# Nanobody design against a Rhodospirillaceae DUF3303 protein

The target was a DUF3303 domain-containing protein from Rhodospirillaceae.

Target sequence: MKNFICVHEFKSESLQEKYFEAIRYFEDRSVSSIKDGKAHFLMNFNNGTESMKMFCWWEAVDADAIIEKLGEMNVFFETECIEMNNVFDTRTDQS

Starting nanobody, numbered sequentially along the chain: QVQLVESGGGLVQAGGSLRLSCGASGTDREILLMGWYRQASGKQRELVASINIVDDTKYADSVKGRFTISRDNAKNTVYLQMNSLKPEDTAVYYCKAALMRYMFSIDYWGQGTQVTVSS

The predicted pose of the binder on its target:
Amino acid sequence: MKNFICVHEFKSESLQEKYFEAIRYFEDRSVSSIKDGKAHFLMNFNNGTESMKMFCWWEAVDADAIIEKLGEMNVFFETECIEMNNVFDTRTDQS
Amino acid sequence: QVQLVESGGGLVQAGGSLRLSCGASGTDREILLMGWYRQASGKQRELVASINIVDDTKYADSVKGRFTISRDNAKNTVYLQMNSLKPEDTAVYYCKAALMRYMFSIDYWGQGTQVTVSS
Repeated sequence: MKNFICVHEFKSESLQEKYFEAIRYFEDRSVSSIKDGKAHFLMNFNNGTESMKMFCWWEAVDADAIIEKLGEMNVFFETECIEMNNVFDTRTDQS
Repeated sequence: QVQLVESGGGLVQAGGSLRLSCGASGTDREILLMGWYRQASGKQRELVASINIVDDTKYADSVKGRFTISRDNAKNTVYLQMNSLKPEDTAVYYCKAALMRYMFSIDYWGQGTQVTVSS
């Protein structure tokens, strides 16, 4: 599994608004992506409707596996996935 | 619990028509796509028709011009109008809904409804 940073750019302001209207629901932690074996969604970073771009952290075998896992979400945005082989994560340093 | 309830299947003569309905309940999440798949005895499940949240439709080549998919957003319901039915359309028809979850979608399936077209 490799680390990817994916950039999602909304196709239009109306699709951006529809996306953020749709995500208001709480979600159970049971996650099918953990059991997929090809692509695991980890984090999303966004600024609501103030930015046409969102960033995601994925672990995946390749970028195509991420696009496939995104599935019908691809209606909202174009996605470019960039492999990132080095990770520096200070959360494991405990405070 | 997400539930998909199909209706409208049955026995019909070749050349006849049926209308399938599928309602989704048990969720407040956005439904990104709804559609119909079918499985004839001894064959793999195949896409028949789908419609997404921007009203983009897809049809199997074998049903183009005969089947029409539509949706009613207020009811989270999808319809399949099947005209000019042929014996080859005989199958169990399954409703599918792709529900939004974070950055991906999860597919849910109905129990299936039998469509039988006699010659």

All structures here were computed, and the binding outcomes were judged from those models rather than measured.

## The CDR loops and the target's helices

The first mutant combined Asp28 to Gly in CDR1 with Arg101 to Leu in CDR3, and was predicted to perform on par with the starting design. Asp28 had only grazed the target, so there was little to lose. Leu101 gave up arginine's contact with target Val31, and binder Glu30 lost its salt bridge to target Lys18. Binder Met100 and Tyr102 picked up target Phe26, perhaps compensating. Neither change was kept.

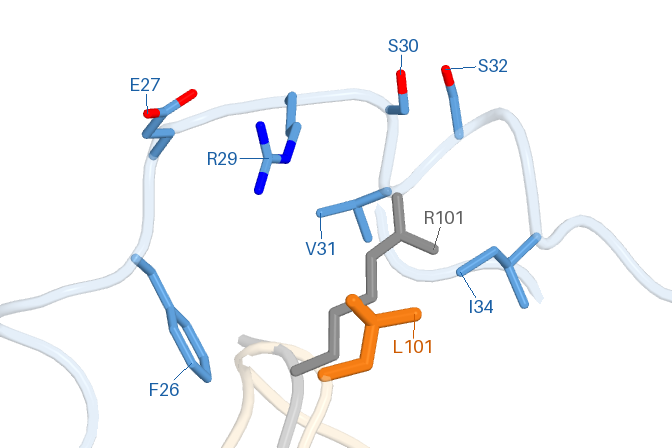
Arg101 to Leu near target Phe26 and Val31, with the old side chain gray, the new one orange and target residues blue. Throughout, dashed lines are the polar contacts of just the one model drawn; the text counts only contacts that most of the models share.

Swapped into the starting design, Ile53 to Phe in CDR2 and Tyr102 to His in CDR3 left predicted binding about the same. Phe53 traded target Lys18 for Leu15 while staying on Val75 and Phe76. His102 kept a ring against target Phe41 and exchanged Glu27 for Asn44. Both positions seemed to swap one set of neighbors for a comparable one, and the pair was dropped.

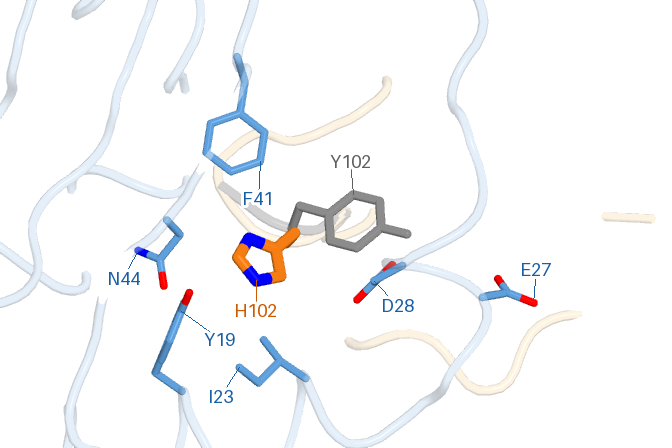
Tyr102 to His beside target Glu27, Phe41 and Asn44.

So here's the deal with Arg29 to Asn plus Leu32 to Val, both in CDR1: the mutant was predicted to bind better. Asn29 settled against target Phe26, which arginine had only brushed. The shorter Val32 kept target Glu72 and Phe76 but lost Met73. Binder Tyr102 also reached Phe26 and gained a backbone hydrogen bond to target Tyr19, so better seating around Phe26 may have outweighed the loss of binder Glu30's salt bridge. This became the current lead.

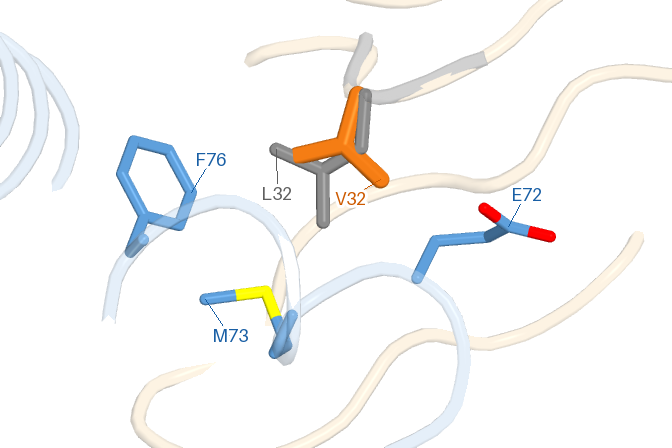
Leu32 to Val beside target Glu72, Met73 and Phe76.

Against the target, a mutant with Val32 to Leu in CDR1, Asn52 to Gly in CDR2 and Tyr102 to Lys in CDR3 was predicted to perform worse than the current lead. Leu32 regained target Met73, and Gly52 lost only a faint contact. Lys102 left target Ile23 and Phe26 for Asp28. A charged side chain plausibly suited that greasy patch poorly, though the three changes were not separated.

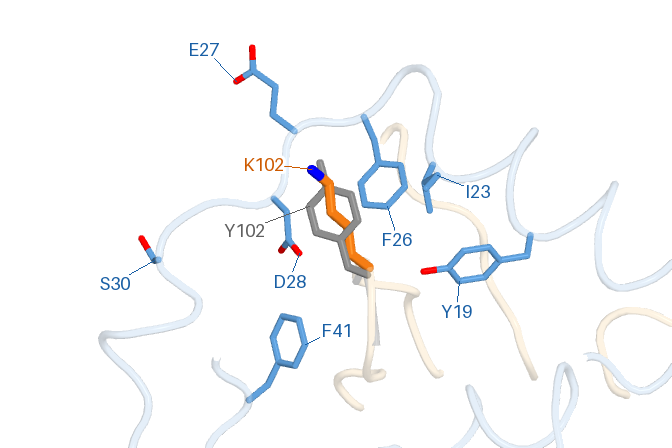
Tyr102 to Lys among target Tyr19, Ile23, Phe26 and Asp28.

Introducing Glu30 to Gln in CDR1 and Ser105 to Met in CDR3 impaired predicted binding. Met105 packed against target Glu72 and Met73, which serine had only skimmed. However, Gln30 drew back from target Ala22, binder Asn29 lost target Phe26, and binder Tyr102 lost target Ile23. The added bulk may have come at the expense of fit elsewhere.

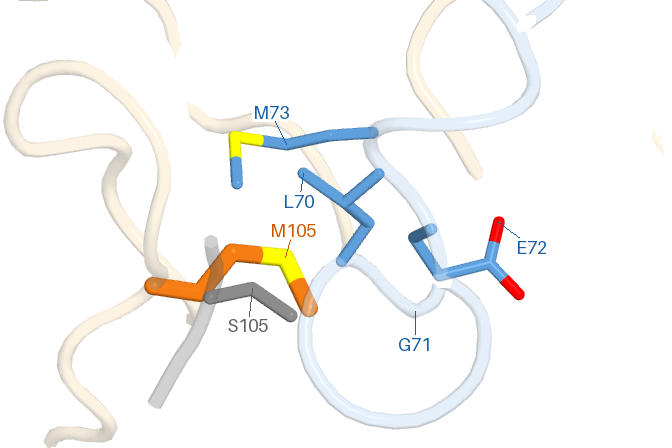
Ser105 to Met beside target Leu70, Glu72 and Met73.

## The tip of CDR3 and the target's sheet

With Asp28 to Trp in CDR1 and Met103 to Trp in CDR3, the story was weaker predicted binding. Neither residue at 28 engaged the target steadily. Met103 had reached into a pocket lined by target His8, Phe41, Asn44, Met54, Cys56, Leu70 and Phe77. Trp103 gained Tyr19 but lost His8, Cys56, Leu70 and Phe77. The likeliest explanation was that a rigid indole could not follow the path of a slim, flexible methionine.

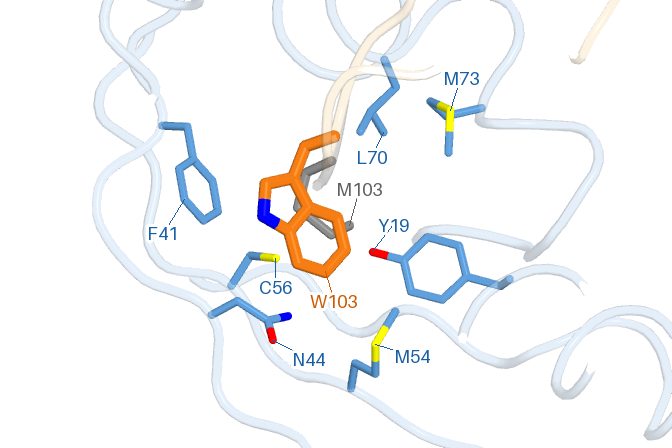
Met103 to Trp among target Tyr19, Phe41, Asn44, Met54, Cys56 and Leu70.

The CDR3 single mutant Tyr102 to Ile outperformed the current lead in the predictions. Isoleucine kept the backbone hydrogen bond to target Tyr19 and the contact with Phe26, and traded Ile23 for Phe41 and Asn44 on the sheet. Binder Arg101 also settled onto Phe26. A compact hydrophobe apparently fitted well between these aromatic rings, and the mutant became the current lead.

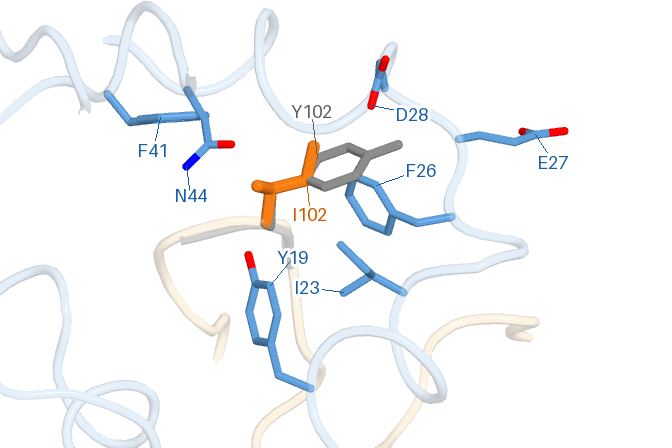
Tyr102 to Ile among target Tyr19, Ile23, Phe26, Phe41 and Asn44.

Swapped into the current lead, Ile102 to Tyr and Phe104 to Pro, both in CDR3, reduced predicted binding. Tyr102 returned to target Ile23 and left Phe41 and Asn44, undoing the previous step. Pro104 touched target Phe41 and Lys69, just as phenylalanine had. The reversal alone could have explained the drop, so proline's own effect stayed uncertain.

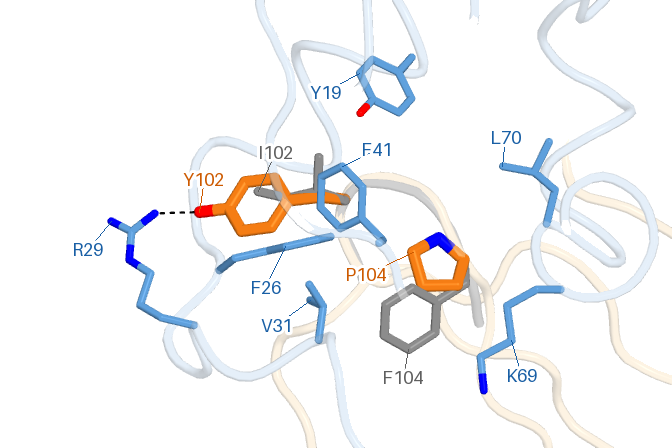
Ile102 to Tyr and Phe104 to Pro near target Tyr19, Phe26, Phe41 and Lys69.

Here's the deal with Arg101 to His, Ile102 to Thr and Ser105 to Asp, all in CDR3: predicted binding was far worse. The mutant could not be placed reliably on the target, leaving no contacts to interpret. Threonine made a hydrophobic position more polar, and aspartate might have been repelled by target Glu72, but both ideas remained guesses.

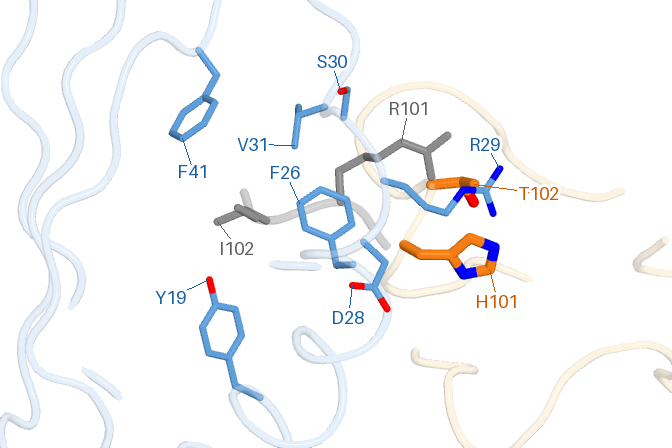
Arg101 to His and Ile102 to Thr, with target Tyr19, Phe26, Val31 and Phe41.

Another CDR3 mutant, Arg101 to Ser with Ile102 to Leu and Phe104 to Glu, was predicted to perform on par with the current lead. Ser101 only brushed the target, while Leu102 reproduced isoleucine's contacts. Glu104 lost target Phe41 but formed a salt bridge with Lys69, which may have paid for the missing ring. The current lead stayed.

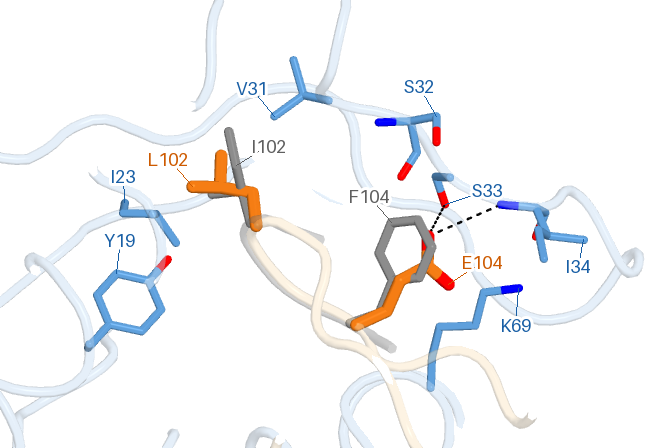
Ile102 to Leu and Phe104 to Glu near target Tyr19, Ile23 and Lys69.

## CDR1 and the flanks of CDR3

On its own, Val32 to Leu in CDR1 did not appreciably alter predicted binding. Leucine added target Met73 to the contacts with Glu72 and Phe76, while binder Met103 lost target Leu70. Either aliphatic side chain seemed adequate, hinting that Asn29 had mattered more in the earlier CDR1 pair. Valine was retained.

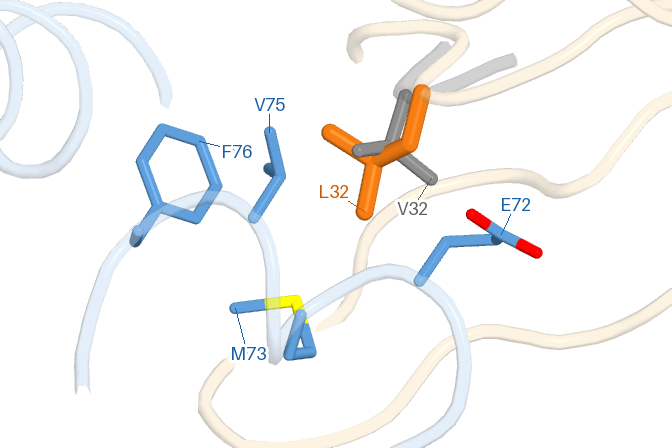
Val32 to Leu beside target Glu72, Met73, Val75 and Phe76.

For Ile53 to Val in CDR2, with Met100 to Ile and Ile102 to Lys in CDR3, the verdict was far worse predicted binding. Val53 lost target Lys18, whereas Ile100 kept methionine's contacts and added Ile23. Lys102 retained the backbone hydrogen bond to target Tyr19 but lost Phe26, Phe41 and Asn44. Lysine had again abandoned the hydrophobic patch, making it the main suspect, though it was never tested alone.

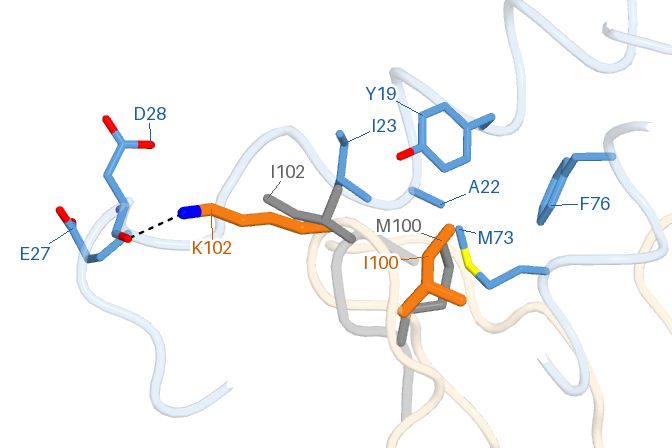
Met100 to Ile and Ile102 to Lys near target Tyr19, Ala22, Ile23, Met73 and Phe76.

Against the target, the mutant combining Glu30 to Pro in CDR1 with Arg101 to Ser and Ile102 to Tyr in CDR3 was predicted to beat the current lead. Pro30 stayed on target Ala22 and may have stiffened its loop. Ser101 made only light contact. This time Tyr102 covered target Ile23, Phe26, Phe41 and Asn44 together, and hydrogen-bonded to Asn46 as well as Tyr19. A smaller neighbor might have let the ring settle differently, but no change could be credited alone. All three were carried forward.

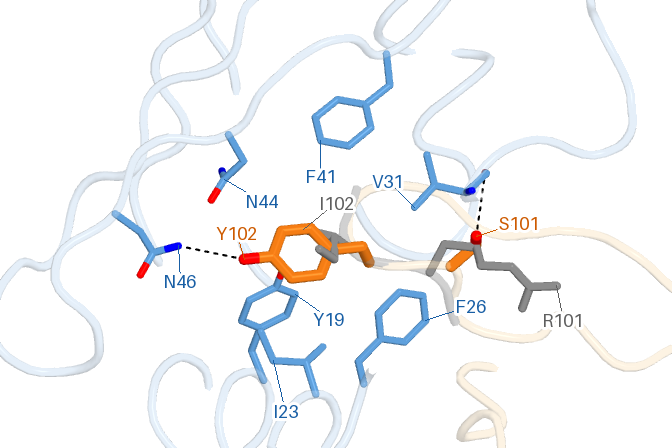
Ile102 to Tyr and Arg101 to Ser among target Tyr19, Ile23, Phe26, Phe41, Asn44 and Asn46.

Swapped into the current lead, Phe104 to Ser in CDR3 severely impaired predicted binding. Phenylalanine had covered target Val31, Phe41, Lys69 and Leu70, and serine kept only Lys69. Binder Tyr102 also lost its hydrogen bond to target Asn46, and binder Ser105 its backbone pairing with target Leu70. Serine offered neither the ring's bulk nor glutamate's charge, which probably loosened the surrounding loop.

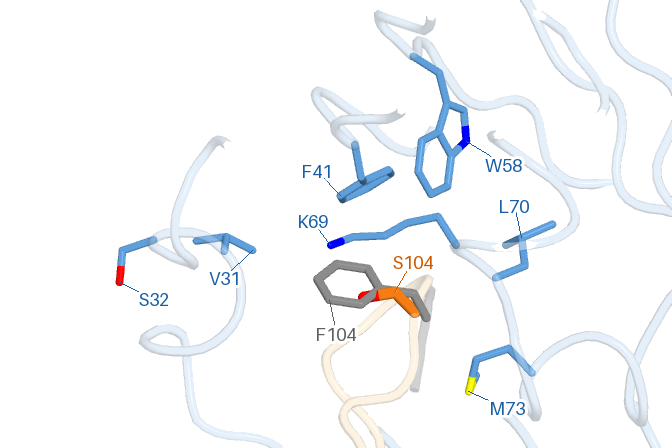
Phe104 to Ser among target Val31, Phe41, Lys69 and Leu70.

So here's the deal with Pro30 to Ile in CDR1 and Ser101 to Thr in CDR3: predicted binding was about the same. Ile30 still rested on target Ala22, suggesting that proline's ring was not essential. Thr101 packed more closely against target Phe26 and Val31, but binder Phe104 lost Val31, possibly cancelling any gain. Neither change was kept.

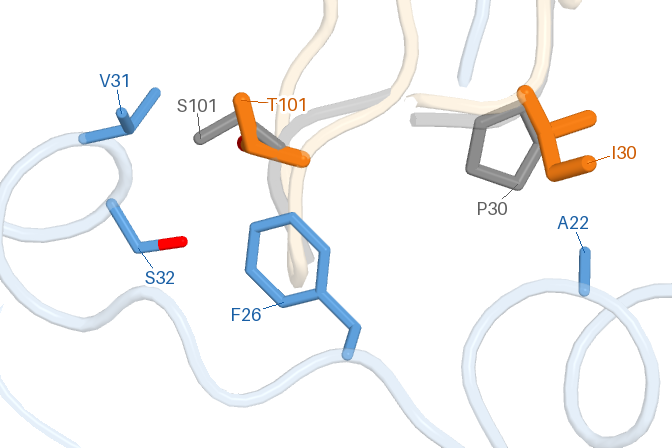
Ser101 to Thr and Pro30 to Ile near target Ala22, Phe26 and Val31.

The CDR1 mutant with Pro30 to Gly and Val32 to Leu was predicted to perform far worse than the current lead. Gly30 lost target Ala22, while Leu32 added Met73 and Phe76. Binder Val54 also lost target Leu15. Since leucine had been neutral in an earlier background, glycine was the likelier cause, removing packing and making the loop more flexible.

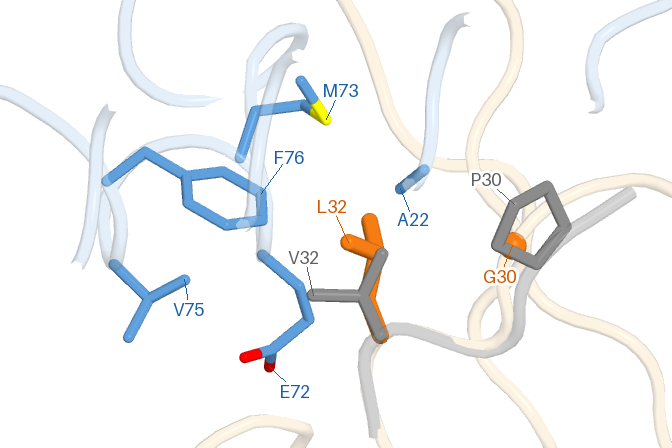
Val32 to Leu and Pro30 to Gly near target Ala22, Glu72, Met73 and Phe76.

## The interface as a whole

The best design carried Arg29 to Asn, Glu30 to Pro, Leu32 to Val and Arg101 to Ser, with the original Tyr102 restored. It was predicted to bind far better than the starting nanobody, with a confidently modelled interface.

Final sequence: QVQLVESGGGLVQAGGSLRLSCGASGTDNPIVLMGWYRQASGKQRELVASINIVDDTKYADSVKGRFTISRDNAKNTVYLQMNSLKPEDTAVYYCKAALMSYMFSIDYWGQGTQVTVSS

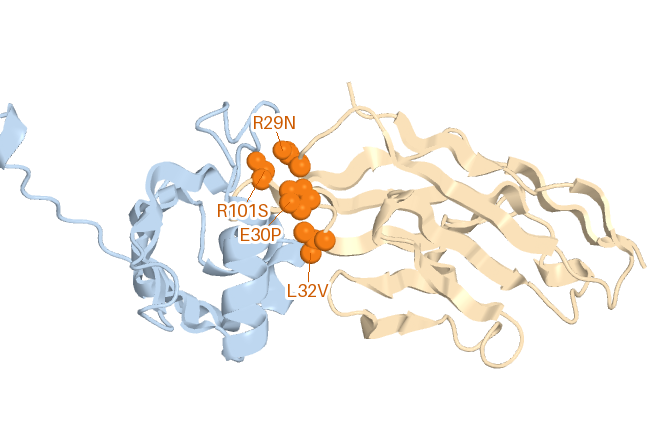
The final complex, with the target pale blue, the binder pale orange and side chains that differ from the start as orange spheres.

The predictions favored an interface carried by a largely hydrophobic CDR3. Binder Met100 lay against the target's helices, and slim Met103 reached the pocket around target Met54 and Cys56. Binder position 102 favored Ile, Leu or Tyr against target Phe26 and Phe41, with the preference depending on the surrounding sequence. Binder position 104 suited phenylalanine, although glutamate paired with target Lys69 was tolerated in one combination.

Around that core, the models favored Asn at binder position 29, Pro or Ile at 30 against target Ala22, and Val or Leu at 32. Position 101 was permissive, and Ser105 hydrogen-bonded to the target backbone at Leu70 and Glu72.

The clearest change to avoid was serine at binder position 104. The predictions also disfavored mutants carrying Gly or Gln at 30, Lys or Thr at 102, Trp at 103, Pro at 104, and Met or Asp at 105, though each came alongside other changes.